# Designing a minibinder against cotton carbonic anhydrase

The binder covers a group of β-strands, their connecting loops and part of a helix on carbonic anhydrase from Gossypium (cotton). It is a 66-residue minibinder with two helices and two strands.

Target: MPGQAFVSRNIANMVPPFDQLRHTETGAVIEYAIKALKVKNILVIGHSRCGGVERLMNLPDDSDSHTYDFIDDWVKIGLPAKKKVLEENNGLPCEELLKLCEKESVNNSLGNLLTYPYVRDAMTSGQLALRGGYYDFVNGHFEQWRAFTPAPPLPPMPQPF

Starting design: MTYKQRLKRAIRQFLPILRAEKGLSDEELLDELNALRVIVGNFYPDPNDPESRKPTGTEYLNVYEQ

Folding the sequences together gives this model.
Amino acid sequence: MPGQAFVSRNIANMVPPFDQLRHTETGAVIEYAIKALKVKNILVIGHSRCGGVERLMNLPDDSDSHTYDFIDDWVKIGLPAKKKVLEENNGLPCEELLKLCEKESVNNSLGNLLTYPYVRDAMTSGQLALRGGYYDFVNGHFEQWRAFTPAPPLPPMPQPF
Amino acid sequence: MTYKQRLKRAIRQFLPILRAEKGLSDEELLDELNALRVIVGNFYPDPNDPESRKPTGTEYLNVYEQ
């Protein structure tokens, strides 16, 4: 189909780890992309002002309190990204931490893709590349990077155009 | 700018990178685009753009249409 990209839209552009009992619709989307469509690239696009990542950053650390049953369970996919950002950047303002987490959540999702056996197989055979992206609403800038390959180094912080 | 316009702009900024990595012709780039899976979230919600409030889903998006 000329000029068409195949797009999967979800809350906060997250990919869960492989789990046949949780978030199974997303697992089916990934399985179909690899086994049926044989895609050559998966691009996960994060973005500025992400409400789902903002919710993730505001979740209580030590509470089982859950305002949302499904939304909170979904955004918790990004908990490893939140933990890493907070541990590495203690003392930054909340808005700076949100930006860092928006990008780190993309990397977390890329890492979770490797928990799918058929994703690993497609990457090992050289048929699939995993890529991160970040779209900044303020300047319209899009940044892209390769993951888990001996490719050029990931781009630095987003640059204005 | 609508949700779809922003997504198209992001993907259009990706296409030159993909072309350069592999030295693709125009026809080859279209083939690579058809073999791309994009995982994306809801961009900034806009009360005047119903697409910015759509639920999750999967769709084809023509990145060259305005």

Every structure and binding effect described here is computed, not measured. Each step alters the best design so far, called the reference, and all substitutions are in the binder.

## The paired strands and their surroundings

Step 1. How would tyrosine in place of Val38, with glutamine in place of Glu51, change engagement with the target?

Result: Predicted engagement weakens greatly, and no reliable pose emerges. In the reference, Val38 pairs its backbone with target Phe6 and Ser8 and rests against target Val7 and Ile45, while Glu51's backbone hydrogen-bonds to target Arg9. Tyrosine may crowd the strand, but neither substitution is isolated.

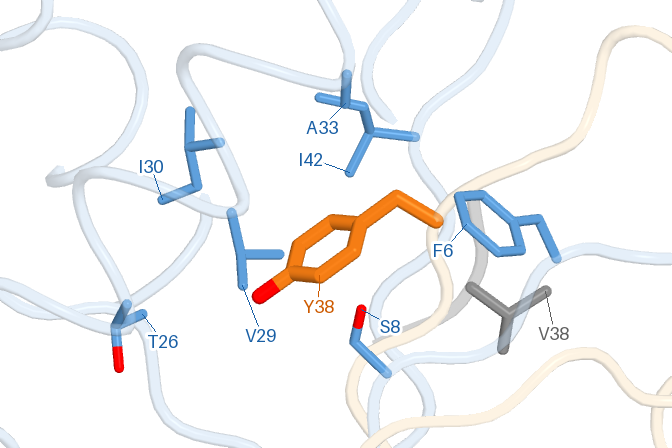
Tyrosine in place of Val38, overlaid on the reference pose near target Phe6 and Ser8, with the old side chain gray, the new one orange and target residues blue. Here and below, any dashes link polar atoms that lie close in one sampled model; some don't hold up in repeat predictions, and the text doesn't count them.

Step 2. Would asparagine in place of Gln13, with tyrosine in place of Gly41, be preferred over the reference?

Result: No, the reference is predicted to bind much better, and the variant's placement is uncertain. Gln13 hydrogen-bonds to the backbone of target Gly140 and Phe142, which the shorter asparagine might not reach. Gly41 skims target Asn10 and His47, perhaps leaving no room for a ring.

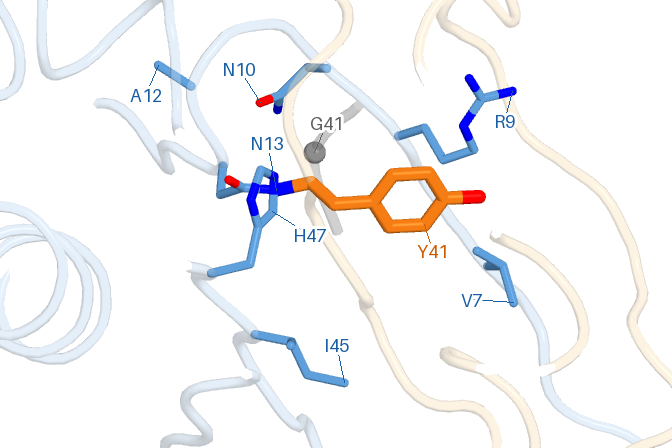
Tyrosine in place of Gly41, near target Asn10, Asn13 and His47.

Step 3. Is complex formation favoured or disfavoured by valine in place of Ile39, with alanine in place of Glu59?

Result: Strongly disfavoured in the model, with no dependable pose. Ile39 lies against target Asn13, Val15 and Val44, and Glu59 pairs its backbone with target Val7. Valine may underfill the site, or alanine may destabilize its strand.

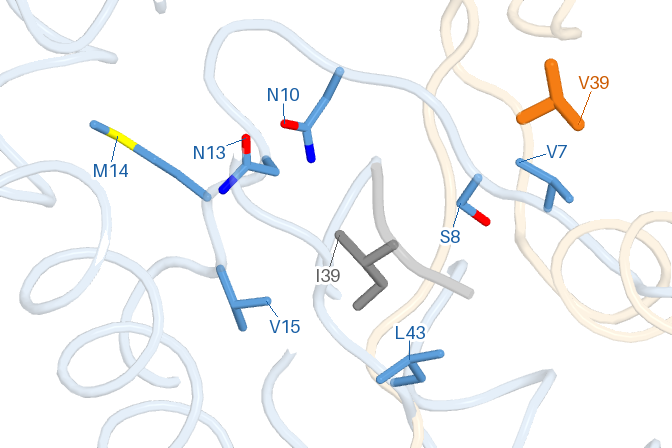
Valine in place of Ile39, overlaid on the reference pose near target Asn13 and Val15.

Step 4. Does alanine in place of Val38 make a stronger binder?

Result: No, it is predicted to be far weaker and cannot be placed reliably. This substitution alone suggests that valine's branched side chain matters, both for covering target Val7 and Ile45 and for favouring a strand conformation.

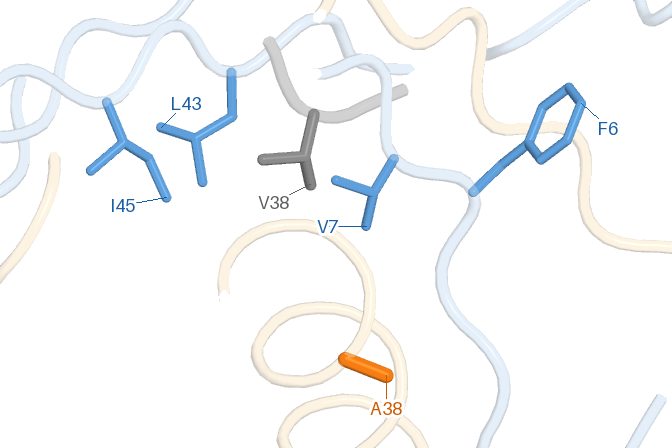
Alanine in place of Val38, overlaid on the reference pose near target Val7 and Ile45.

## The edges of the interface

Step 5. How would isoleucine in place of Ala35 change engagement?

Result: It weakens predicted engagement. Isoleucine still touches target Lys40 but loses alanine's backbone hydrogen bonds to target Lys40 and Asn41. New backbone pairing with target Gln4 and Phe6 apparently does not compensate.

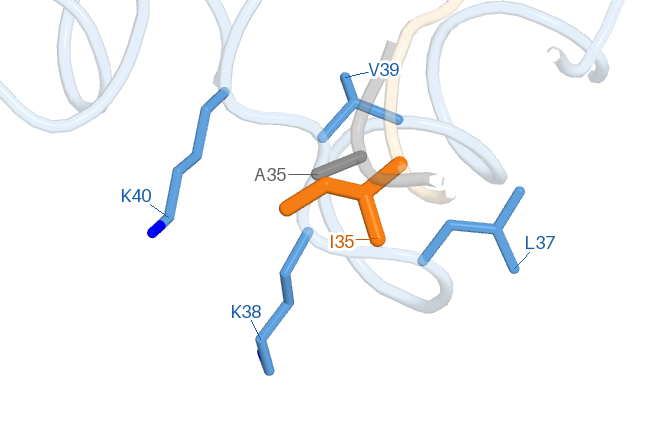
Isoleucine in place of Ala35, near target Val39 and Lys40.

Step 6. Would asparagine in place of Leu61 be preferred over the reference?

Result: No, the reference is expected to bind far better. Leucine covers target Val7 and pairs its backbone with target Ala5, whereas asparagine only grazes target Gln4 and Ala5. A polar side chain seems poorly suited to holding this strand end on a nonpolar patch.

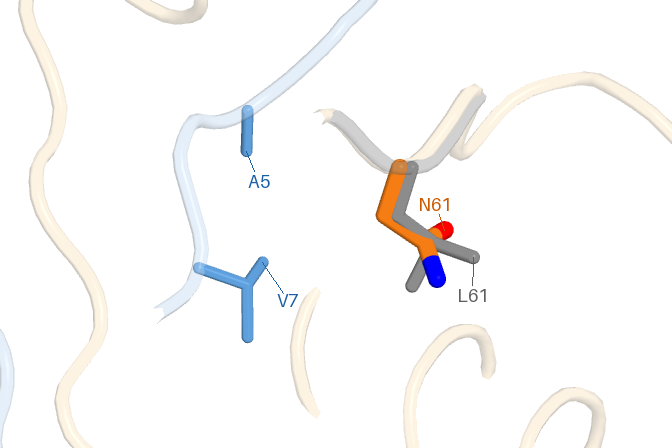
Asparagine in place of Leu61, near target Ala5 and Val7.

Step 7. Is complex formation favoured or disfavoured by leucine in place of Met1?

Result: Neither; predicted formation is essentially unaffected, and the reference stays. Methionine only brushes target Tyr135 and leucine makes no lasting contact, so this terminus probably contributes little.

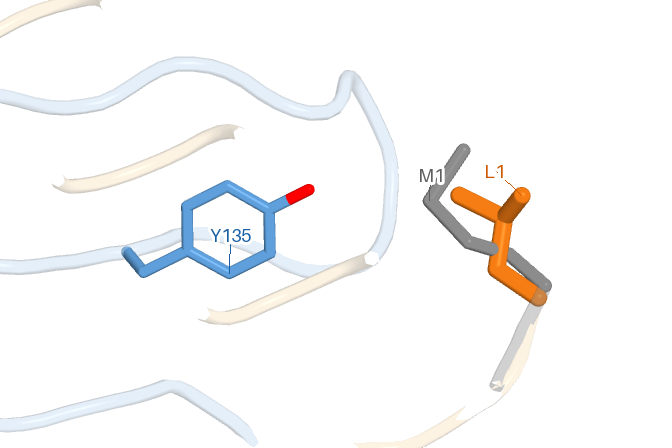
Leucine in place of Met1, near target Tyr135.

## The helical face

Step 8. Does leucine in place of Ala10, with glutamate in place of Gly41, make a stronger binder?

Result: No, it is computed to be much weaker, without a trustworthy pose. Ala10 nestles against target Tyr135 and Phe142. Either enlargement could obstruct binding. Both variants that replace Gly41 fare badly, but each carries another substitution.

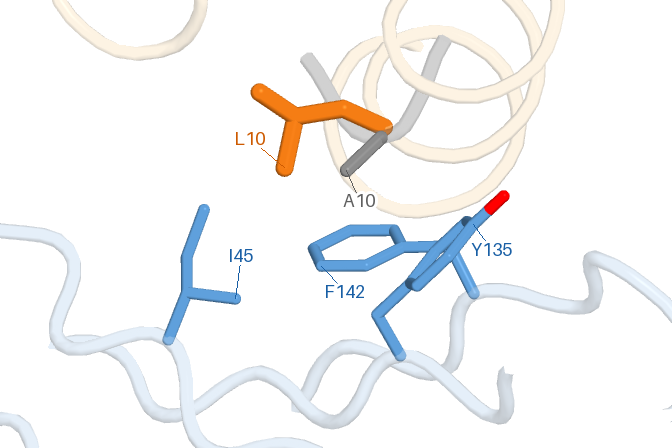
Leucine in place of Ala10, overlaid on the reference pose near target Tyr135 and Phe142.

Step 9. How would arginine in place of Ile17, with phenylalanine in place of Leu33, change engagement?

Result: Predicted engagement falls sharply, leaving the pose unresolved. Ile17 contacts target Gln144, and Leu33 lies along target Gly3, Gln4 and Ala5. Added charge near target Arg131 or the ring's bulk could be responsible.

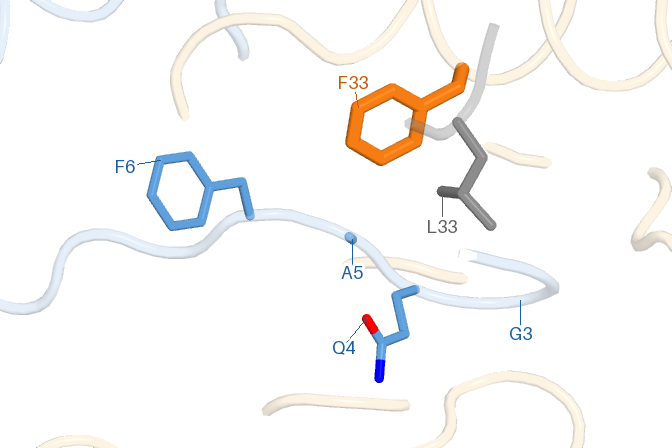
Phenylalanine in place of Leu33, overlaid on the reference pose near target Gly3, Gln4 and Ala5.

Step 10. Would lysine in place of Ala10 be preferred over the reference?

Result: No, the reference is predicted to bind much better, and the variant finds no convincing pose. A long, charged side chain probably suits the aromatic surface of target Tyr135 and Phe142 far less than alanine's methyl group.

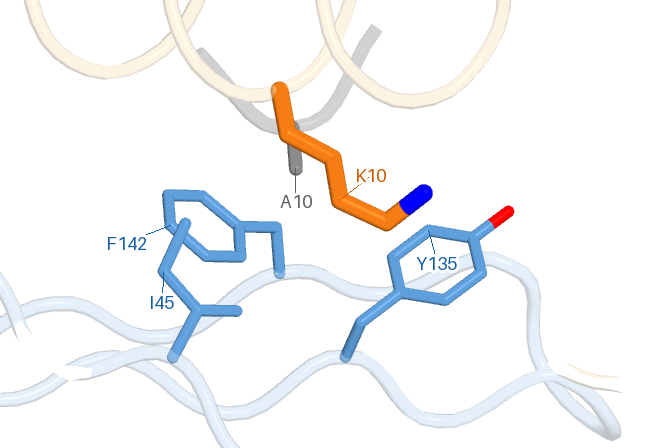
Lysine in place of Ala10, near target Ile45, Tyr135 and Phe142.

Step 11. Is complex formation favoured or disfavoured by glycine in place of Ala10, with proline in place of Leu18?

Result: Heavily disfavoured in the prediction, with no reliable placement. Glycine removes the methyl that meets target Tyr135 and Phe142, while Leu18 has only glancing contact with target Asn41 and Arg131. Both new residues tend to destabilize helices, so the binder's fold may suffer.

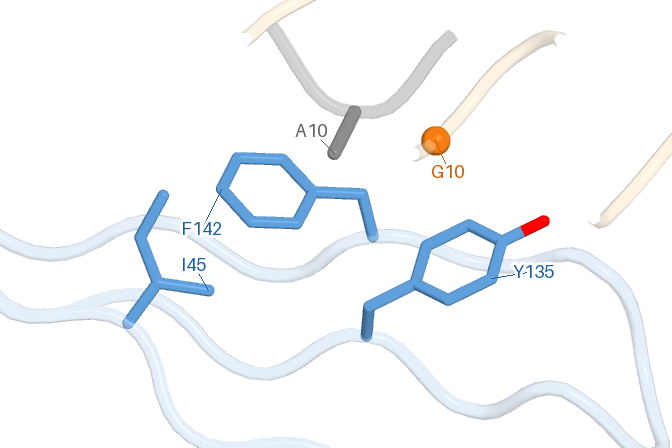
Glycine in place of Ala10, near target Tyr135 and Phe142.

## Where helices, loops and strands meet

Step 12. Does histidine in place of Arg6, with threonine in place of Val40, make a stronger binder?

Result: Yes, it is predicted to be stronger and becomes the reference. Histidine keeps arginine's contacts with target Tyr135 and Phe137 and adds a hydrogen bond to that tyrosine. Threonine, branched like valine, preserves backbone pairing with target Ser8 and Asn10 but no longer packs against target Ile45. Target Arg9 gains a hydrogen bond from binder Tyr3 and a salt bridge from binder Glu51. These polar contacts may explain the gain, which cannot be assigned to either substitution alone.

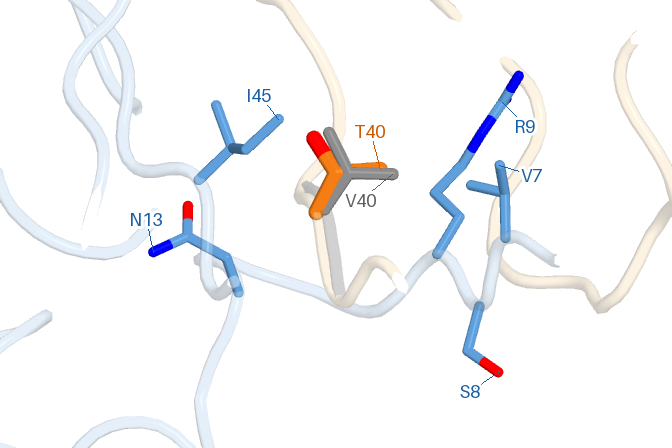
Threonine in place of Val40, near target Ser8, Arg9 and Ile45.

Step 13. How would glutamine in place of Thr56 change engagement?

Result: Predicted engagement is about the same, so the reference stands. Threonine's packing against target Asn10 gives way to fleeting contact, and binder Tyr3 loses its hydrogen bond to target Arg9. Neither interaction appears essential.

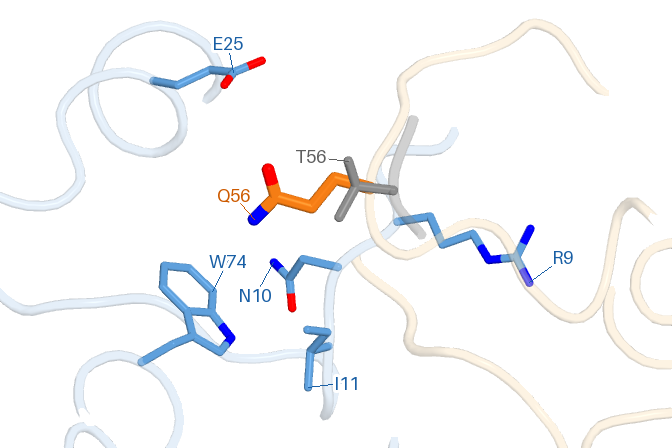
Glutamine in place of Thr56, near target Arg9, Asn10 and Glu25.

Step 14. Would threonine in place of Leu18, with tyrosine in place of Ala35, be preferred over the reference?

Result: No, the reference is expected to bind better. Position 18 remains marginal, while tyrosine keeps alanine's backbone bonds and adds contact with target Val39. These local contacts do not explain the decline, though the lost salt bridge between binder Glu51 and target Arg9 may contribute.

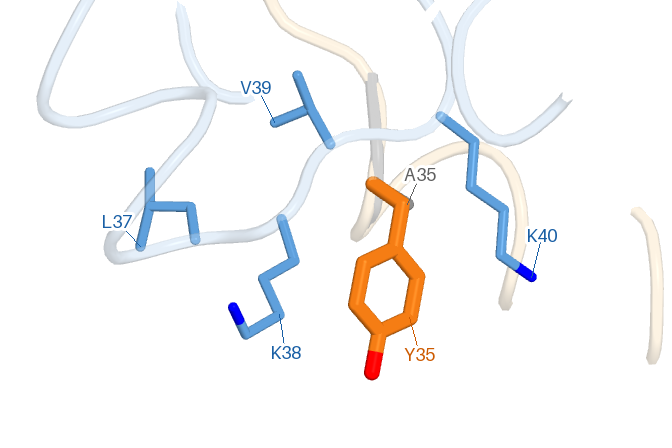
Tyrosine in place of Ala35, near target Val39 and Lys40.

Step 15. Is complex formation favoured or disfavoured by phenylalanine in place of Ala10?

Result: Disfavoured, according to the model. The ring retains alanine's partners and also reaches target Ile45 and Gly133, but binder Arg9 leaves target Tyr135 and binder Glu51 loses its salt bridge. The ring seems to fit at its neighbours' expense. Lysine's larger penalty suggests that chemistry matters here as well as size.

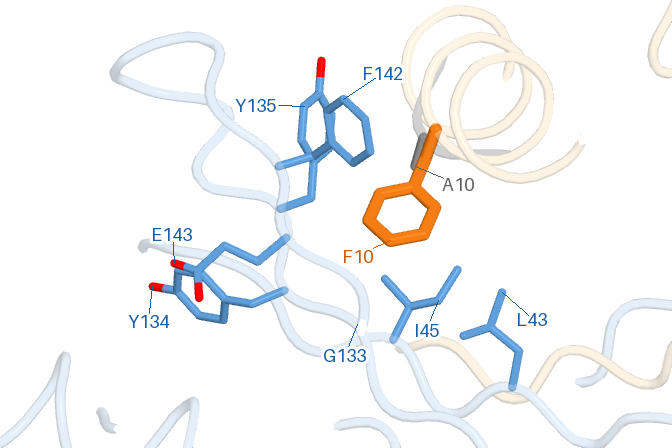
Phenylalanine in place of Ala10, near target Ile45, Gly133, Tyr135 and Phe142.

Step 16. Does valine in place of Glu21, with lysine in place of Glu59, make a stronger binder?

Result: No, it is predicted to be far weaker, with no credible pose. Valine cannot form Glu21's salt bridges with target Arg131 and Arg146, and lysine reverses the charge where the binder pairs with target Val7. Either could be costly.

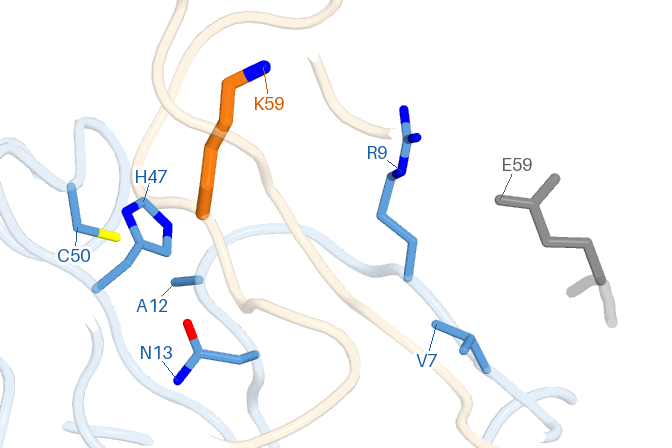
Lysine in place of Glu59, overlaid on the reference pose near target Val7 and Arg9.

Step 17. How would methionine in place of Arg37 change engagement?

Result: It strengthens predicted engagement and is carried forward. Methionine gives up arginine's hydrogen bond to target Ser8 but keeps the backbone pairing with target Asn41 and Leu43. It still meets target Phe6, Ala33 and Val39, and adds target Ile30 and Ile42. This hydrophobic pocket probably prefers a flexible, uncharged side chain. Nearby, binder Leu36 gains backbone pairing with target Phe6, while binder Val38 loses its packing on target Val7.

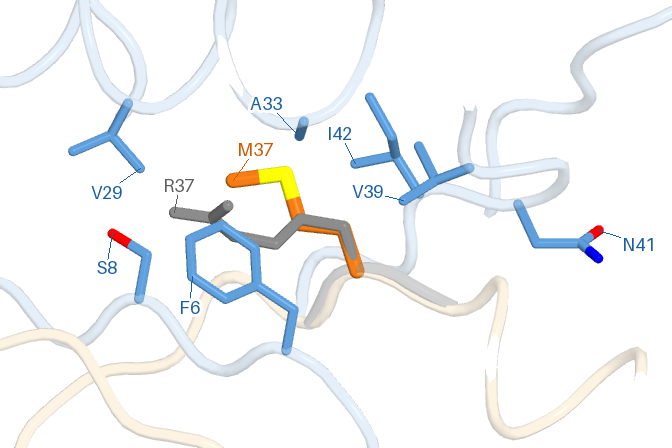
Methionine in place of Arg37, near target Phe6, Ala33, Val39 and Ile42.

## What the target wants

The best design carries His6, Met37 and Thr40. It is predicted to bind far better than the starting design, with a confidently modelled interface.

Final design: MTYKQHLKRAIRQFLPILRAEKGLSDEELLDELNALMVITGNFYPDPNDPESRKPTGTEYLNVYEQ

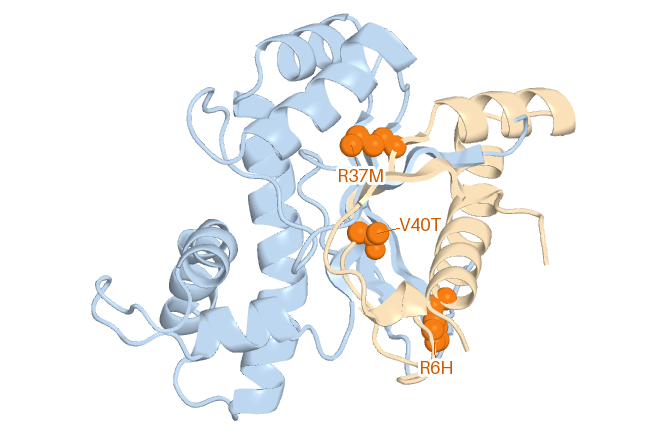
The whole final complex, with the target pale blue, the binder pale orange and the side chains that differ from the start as orange spheres.

The predictions favour a binder strand, residues 36 to 40, paired with target strands on both sides, plus a second strand running along target Ala5 to Arg9. They favour methionine at binder position 37 for the hydrophobic pocket, branched valine at 38 and nonpolar leucine at 61. Alanine is the best residue tried at both 10 and 35.

Histidine at 6 and threonine at 40 are favoured as a pair. Keeping binder Gln13, Glu21, Ile39, Gly41 and Glu59 looks prudent, although each changes only alongside another substitution. Binder positions 1 and 56 appear more tolerant.

The predictions argue against charge or bulk at binder position 10, shrinking Val38, making Leu61 polar and disrupting backbone pairing. Extra contacts do not appear to help when they cost existing ones that hold the interface together.